The target was a type III secretion needle protein co-chaperone of the EscE/YscE/SsaE family from Gammaproteobacteria, or possibly one domain of it. The site was a helical surface with a hydrophobic centre and charged edges, and the binder was a 123-residue nanobody.

Target sequence: MTDKSKNDENIHLSTIEEQLIEDKDGSYRDQLLSQLFSEASRLKGLKDQGAAPEDFSKIDSLLTAVVAAMEVVDKSWKQHHGQSKA

Starting binder sequence: QVQLQESGGGLVQAGGSLRLSCTTSGRTFSIGAISWFRQAPGEEREFVGAIVLSGGSTYYADSVKGRFTISRDNAKNTFYLQMNSLKTEDTAVYYCAAARKDHPFGFFIPPYWGQGTQVTVSS

This is the structural model for those sequences.
């Protein structure tokens, strides 16, 4: 049995990418997008609830990163499955 | 540029329904998502929901989930917010907004906004 000790430290792009490649009906993509949407909603709520002005830059950066992650997930799924339809 | 025009606001009794429209014009081919926001007096603008045009996925704030539905008409120039089971706390100015096609998940921080339409829910 091969030990995968590297998987314990951070989510590896190859692990997520492998699951997106196997995700023919888009269920895993939709699950990831739902989770990322929940995080984006939480960050937006923190900013809208009157976070201190000095924290706005950090919250904006995190929100931008979460939105970018949603775009990467969707584009990666389309790249692996849209190409198969050509 | 993209232009957005909301319509269909008005006065409605609690428990009632109302359908808002968002008509898009200009460079509509550059739109990747349509979102709805609302702002009550003295409060921050609140995300209500969004539709991503590619694939048609919808996203809703927890406060409206199950009561509000976003849809698109067959001509694809108009988007709807169907609001059912309205409550007095749904009273607000409602805005539609658009995200760019190349960044459709920017529907939380959209660059394009309509002027808003007033919805008033009376008890």
């Amino acid at each position: 049995m091969t030990d995968k000790s590297k998987n314990d430290e951070n989510i590896h792009l190859s692990t997520i990418e492998e699951q997106l490649i196997e995700d023919k009906d888009g269920s895993y993509r939709d699950q990831l997008l739902s989770q990322l949407f929940s995080e984006a909603s939480r960050l937006k709520g923190l900013k809208d609830q009157g976070a201190a002005p000095e924290d706005f830059s950090k919250i904006d950066s995190l929100l931008t990163a979460v939105v970018a992650a949603m775009e990467v997930v969707d584009k990666s799924w389309k790249q692996h499955h849209g190409q198969s339809k050509a | 540029q993209v232009q957005l025009q909301e319509s269909g606001g008005g006065l409605v009794q609690a428990g009632g329904s109302l359908r808002l429209s968002c008509t898009t014009s200009g460079r509509t081919f550059s739109i990747g998502a349509i979102s709805w926001f609302r702002q009550a007096p003295g409060e921050e603008r609140e995300f209500v929901g969004a539709i991503v045009l590619s694939g048609g996925s919808t996203y809703y704030a927890d406060s409206v989930k199950g009561r509000f539905t976003i849809s698109r008409d067959n001509a694809k120039n108009t988007f709807y917010l169907q609001m059912n089971s309205l409550k007095t706390e749904d009273t607000a100015v409602y805005y539609c907004a658009a995200a760019r096609k190349d960044h459709p998940f920017g529907f939380f921080i959209p660059p394009y906004w309509g002027q808003g339409t007033q919805v008033t829910v009376s008890s």

Residues are numbered sequentially, without an antibody scheme. All structures and effects on binding were computational predictions, and none was measured.

In the starting model, binder F47 (framework), Y59 (CDR2), F107 and F108 (both CDR3) gathered around target F37. Binder F105, also in CDR3, lay against target L33, M70, E71 and D74.

## Candidate 1

The variant with S to Y at position 54 and D to H at position 102 was predicted to engage the target less strongly than the starting design, which remained the lead. In CDR2, Y54 rested against target K78 but lost the serine's hydrogen bond to it. CDR3 position 102 only grazed target E71 and K75 either way. The lost bond may have mattered, although neither change was isolated.

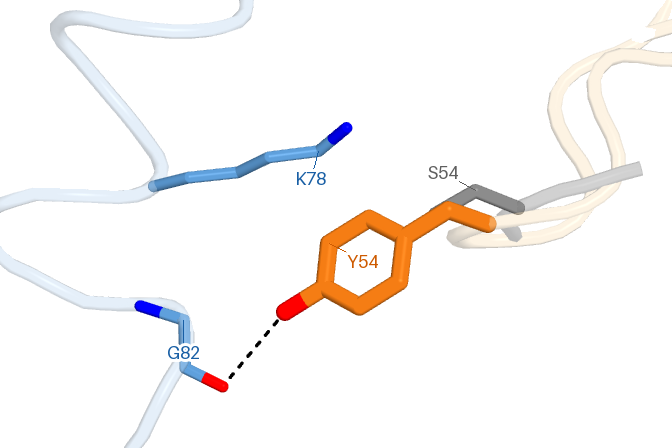
S to Y at position 54, with the old side chain in gray, the new in orange, and target K78 and G82 in blue. Throughout, dashed lines are the polar contacts of just the one model drawn; some don't hold up in repeat predictions, and the text doesn't count them.

## Candidate 2

F to N at position 105 with F to M at position 108 left predicted affinity far lower. F105 had covered the patch around target M70, and F108 had contacted target F37, A40, S41 and K44. The variant could not be placed reliably, perhaps because a small polar amide and a flexible chain were poor substitutes for two flat hydrophobic rings.

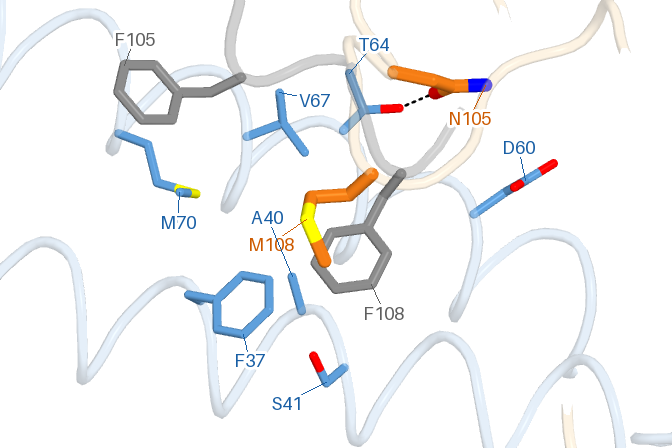
F to N at position 105 and F to M at position 108, with target residues including F37, A40 and M70.

## Candidate 3

Y to L at position 59 and F to A at position 107 yielded a much looser binder in the prediction. Both original rings had leaned on target F37, and no dependable binding mode emerged without them. Thinning this aromatic cluster was a plausible cause.

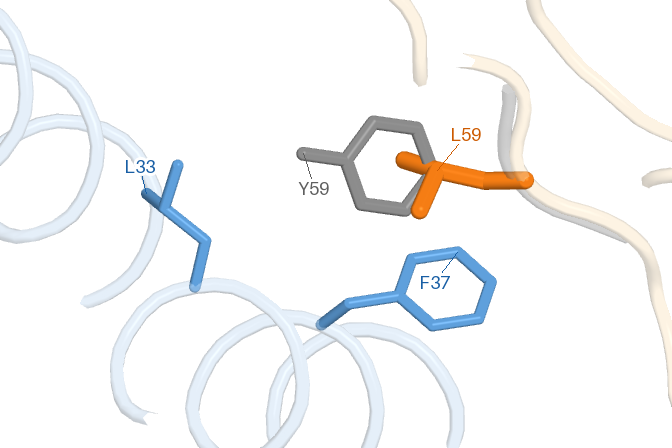
Y to L at position 59, overlaid on the earlier pose beside target L33 and F37.

## Candidate 4

With H to K at position 103, the binder was predicted to underperform the current lead. This CDR3 histidine had rested against target E71. Lysine might have been expected to pair with that carboxylate, but the modelled complex was uncertain, so a complementary charge was evidently not enough here.

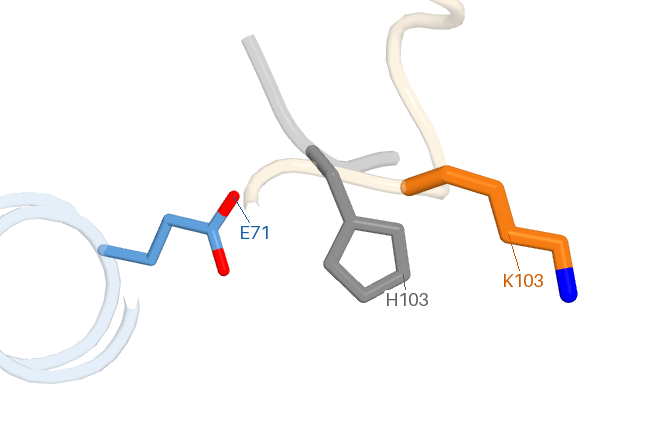
H to K at position 103, overlaid on the earlier pose beside target E71.

## Candidate 5

K to P at position 101 with H to S at position 103 seemed to hurt predicted binding. In CDR3, K101 had made no lasting contact, whereas H103 had met target E71. The variant's placement was unresolved. Serine may have been too short to keep that contact, or proline may have distorted the loop.

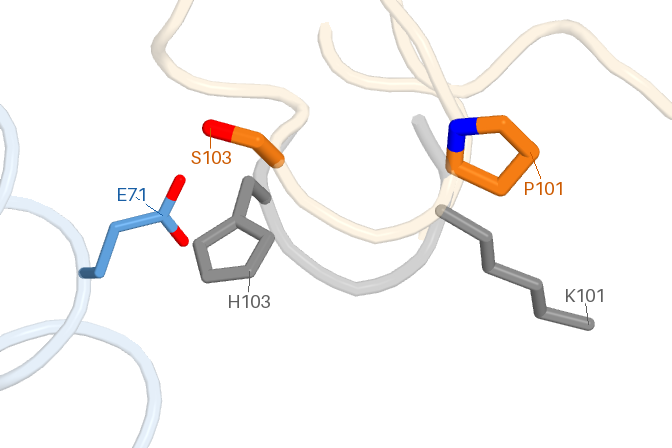
K to P at position 101 and H to S at position 103, with target E71.

## Candidate 6

The variant with H to R at position 103 was predicted to engage the target far less strongly than the current lead. Like lysine, arginine offered a positive charge where histidine had touched target E71, yet gave no trustworthy pose. The contacts did not explain the size of the loss.

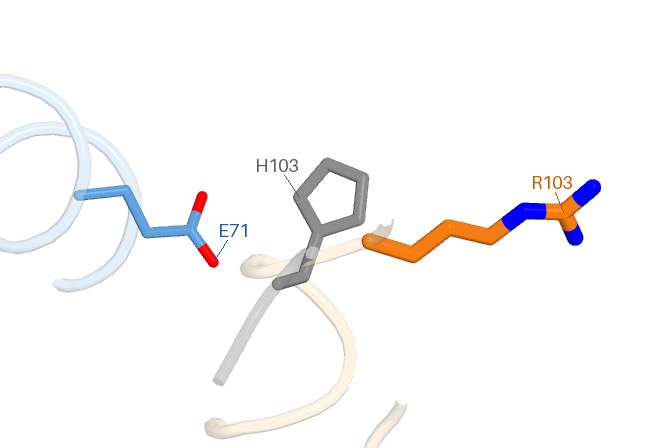
H to R at position 103, superposed on the earlier pose near target E71.

## Candidate 7

F to Y at position 108 left computed affinity much lower. The phenylalanine had fitted against target F37, A40, S41 and K44, and adding just a hydroxyl made the pose uncertain. The surface may have lacked the room or the hydrogen-bond partner that a buried hydroxyl needs.

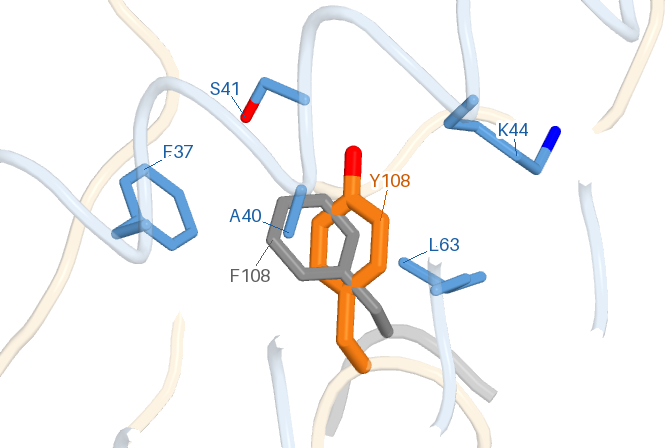
F to Y at position 108, with target F37, A40, S41, K44 and L63.

## Candidate 8

I to Y at position 109 yielded a binder predicted to be tighter. The CDR3 isoleucine had only brushed target L63, whereas tyrosine settled against target V67. Its longer, aromatic side chain probably reached hydrophobic surface that isoleucine had left uncovered. This candidate became the current lead.

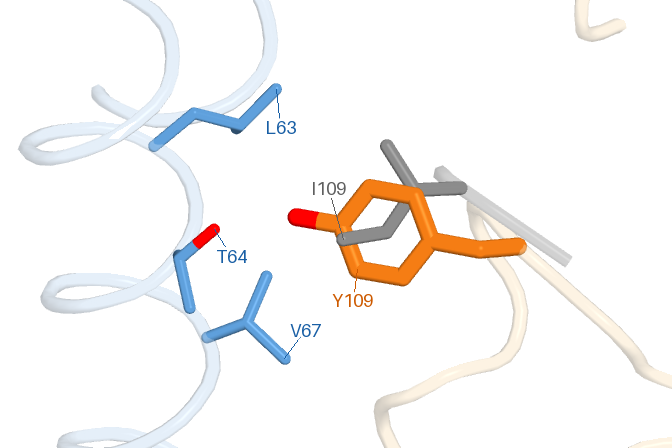
I to Y at position 109, with target L63, T64 and V67.

## Candidate 9

With Y to M at position 109, the binder was predicted to fall short of the current lead. Methionine gave up the contact with target V67 and merely skimmed target L63 and T64. As with isoleucine, hydrophobicity without a firm contact appeared to offer little, and Y109 was kept.

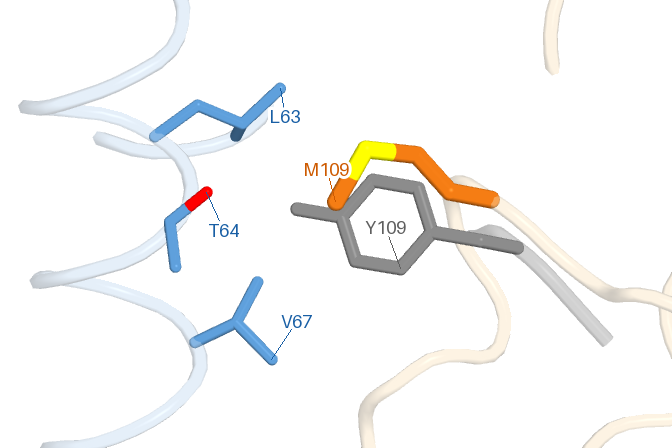
Y to M at position 109, with target L63, T64 and V67.

## Candidate 10

S to R at position 54 with F to N at position 108 sharply hurt modelled binding. In the current lead, S54 had only marginal contact with target K78, while F108 lay on target F37 and A40. The variant had no reliable placement. Loss of the ring could have contributed, as could repulsion between arginine and target K78.

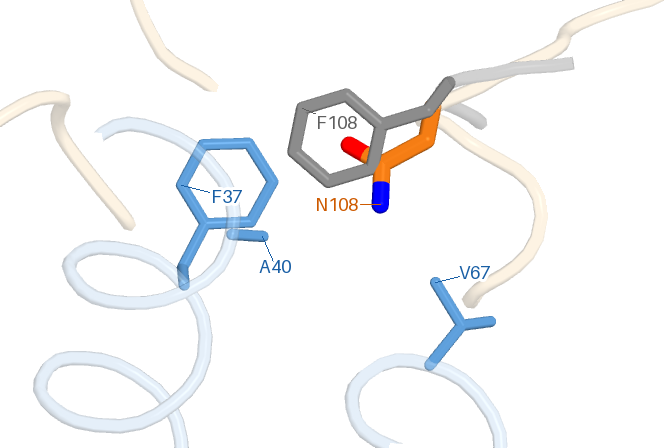
F to N at position 108, with target F37, A40 and V67.

## Candidate 11

The variant with D to I at position 102 and F to L at position 108 was predicted to engage the target much more weakly than the current lead. D102 had scarcely reached target E71 and K75, making loss of the F108 ring from target F37 and A40 the likelier cause. Leucine is hydrophobic but lacks a flat face. With two changes and an uncertain pose, this remained an inference.

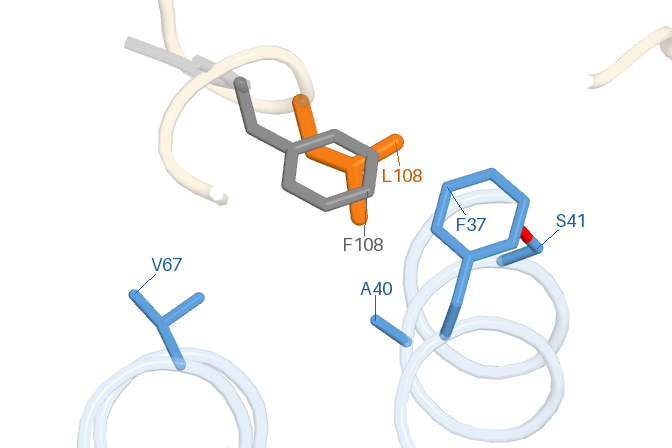
F to L at position 108, with target F37, A40, S41 and V67.

## Candidate 12

Y to L at position 59 with F to Y at position 105 left expected affinity far lower. Y59 had contacted target F37, and F105 had covered the patch around target M70 while its backbone hydrogen-bonded to target E71. No convincing pose remained. L59 had also featured in candidate 3, which cast suspicion on it without isolating it.

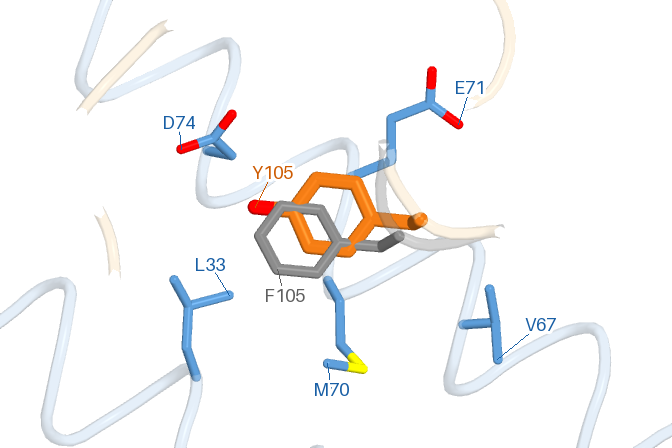
F to Y at position 105, with target L33, V67, M70, E71 and D74.

## Candidate 13

Y to W at position 59 and F to L at position 105 yielded a far looser binder in the model. The earlier contacts, Y59 with target F37 and F105 with target L33, M70, E71 and D74, gave way to an ill-defined complex. Tryptophan may have been too bulky, or leucine too small to span its patch.

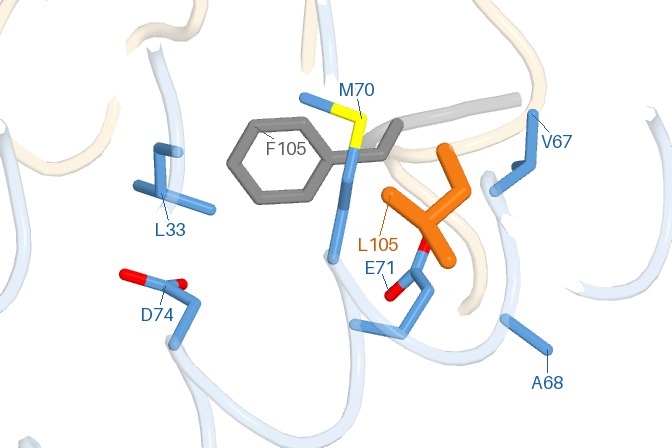
F to L at position 105, overlaid on the earlier pose with target residues including L33, M70, E71 and D74.

## Candidate 14

With S to D at position 54 and F to Y at position 108, the binder was predicted to trail the current lead by a wide margin. D54 turned a marginal contact with target K78 into a salt bridge. Y108 stayed on target F37 but exchanged target A40 for L63. Given candidate 7, the tyrosine probably cost more than the new charge pair could repay.

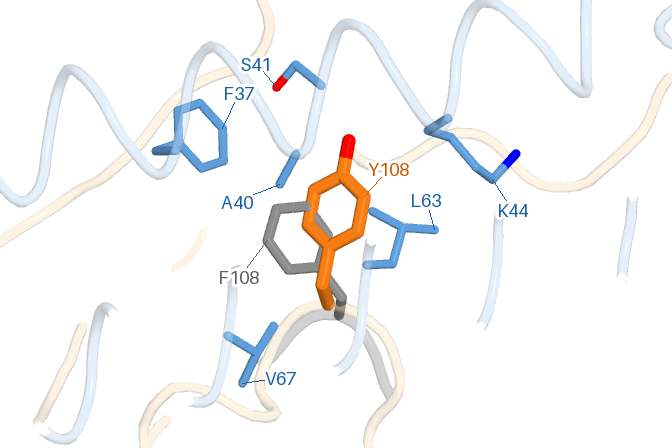
F to Y at position 108, with target residues including F37, A40 and L63.

## Candidate 15

H to R at position 103 with Y to E at position 109 seemed to help predicted binding. R103 formed a salt bridge with target E71, where histidine had simply rested. E109 gave up the tyrosine's contact with target V67 and bridged to target K44 and K47, whose attraction apparently outweighed the like charge of nearby target D60. Because R103 alone had fared badly in candidate 6, E109 was the likelier source of the gain, though it was never tested alone. Both changes were carried forward.

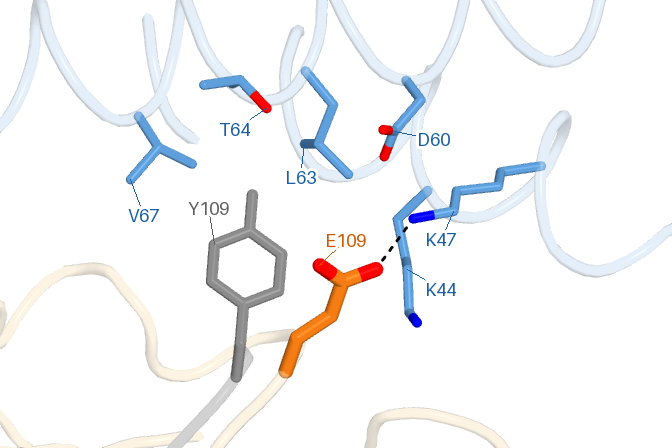
Y to E at position 109, with target residues including K44, K47, D60 and V67.

## Candidate 16

The variant with K to F at position 101 and F to Y at position 105 was predicted to engage the target more strongly than the current lead, and replaced it. Y105 kept the ring's contacts with target L33, M70, E71 and D74. It also made a backbone hydrogen bond to target E71, absent from candidate 15 but seen earlier with phenylalanine. Position 101 made no persistent contact before or after, so any contribution was presumably indirect. The two effects could not be separated, but the loss in candidate 12 now seemed to reflect L59 or the different background.

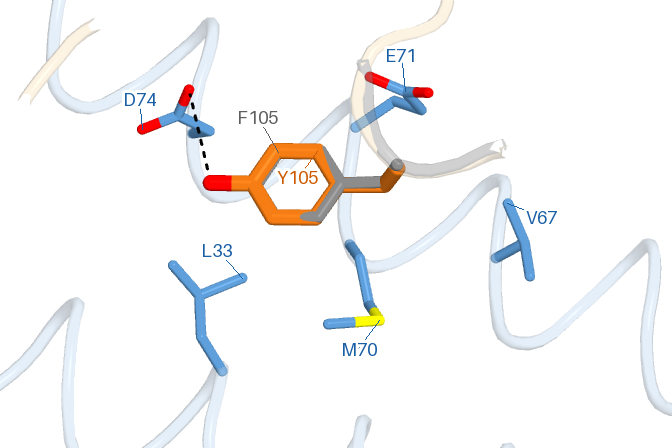
F to Y at position 105, beside target L33, V67, M70, E71 and D74.

## Candidate 17

R to N at position 103 with E to W at position 109 left predicted affinity far lower. In the current lead, R103 only grazed target E71, and asparagine did the same. W109 lay against target L63 and V67 but forfeited the salt bridges to target K44 and K47. Binder Y105 also lost its backbone bond to target E71, and binder F108 its contact with target S41. The bulky indole may have shifted the loop as well as removing a useful charge.

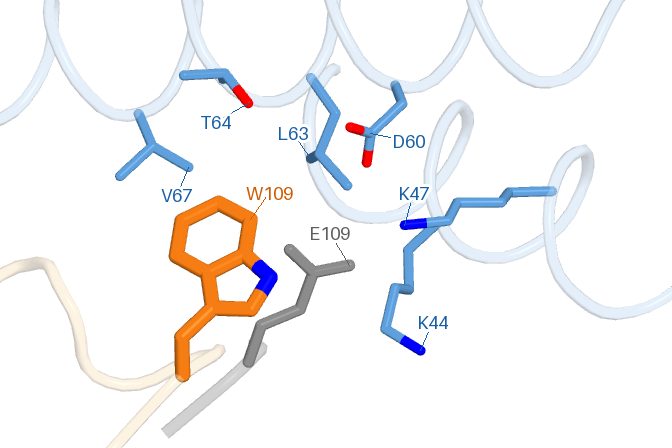
E to W at position 109, with target residues including K44, K47, L63 and V67.

## Final design and target preferences

Candidate 16 was the best overall and was predicted to bind far better than the starting design. It carried K to F at position 101, H to R at position 103, F to Y at position 105 and I to E at position 109.

Final binder sequence: QVQLQESGGGLVQAGGSLRLSCTTSGRTFSIGAISWFRQAPGEEREFVGAIVLSGGSTYYADSVKGRFTISRDNAKNTFYLQMNSLKTEDTAVYYCAAARFDRPYGFFEPPYWGQGTQVTVSS

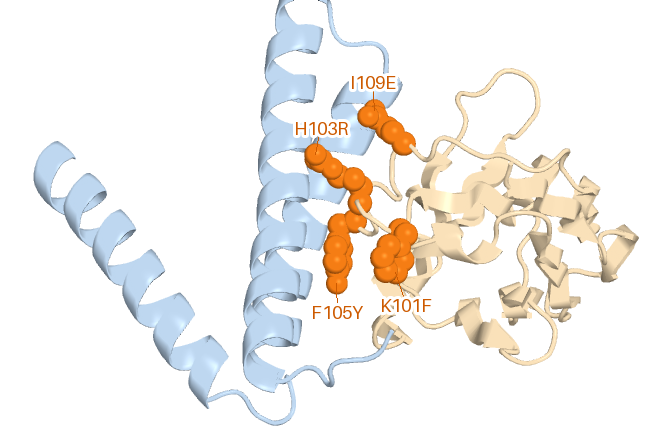
The final complex, with the target in pale blue, the binder in pale orange and the side chains that differ from the start as orange spheres.

The predictions favored an aromatic core of binder F47, Y59, F107 and F108 around target F37, with another ring, tyrosine or phenylalanine, at position 105 over target L33 and M70. At the edges, they favored glutamate at position 109 facing target K44 and K47, and serine at position 54 hydrogen-bonded to target K78. Backbone hydrogen bonds from binder Y105 to target E71 and from binder F108 to target K44 completed the interface. Binder F101 and R103 had no firm contact in the final model.

The predictions disfavored every candidate that replaced binder F108, even with tyrosine. They also argued against altering binder Y59 or F107 or removing the ring at position 105, although those changes were seen only in pairs. Adding a positive charge at position 103 was unhelpful on its own, and charge pairing appeared to pay off only with the aromatic core intact.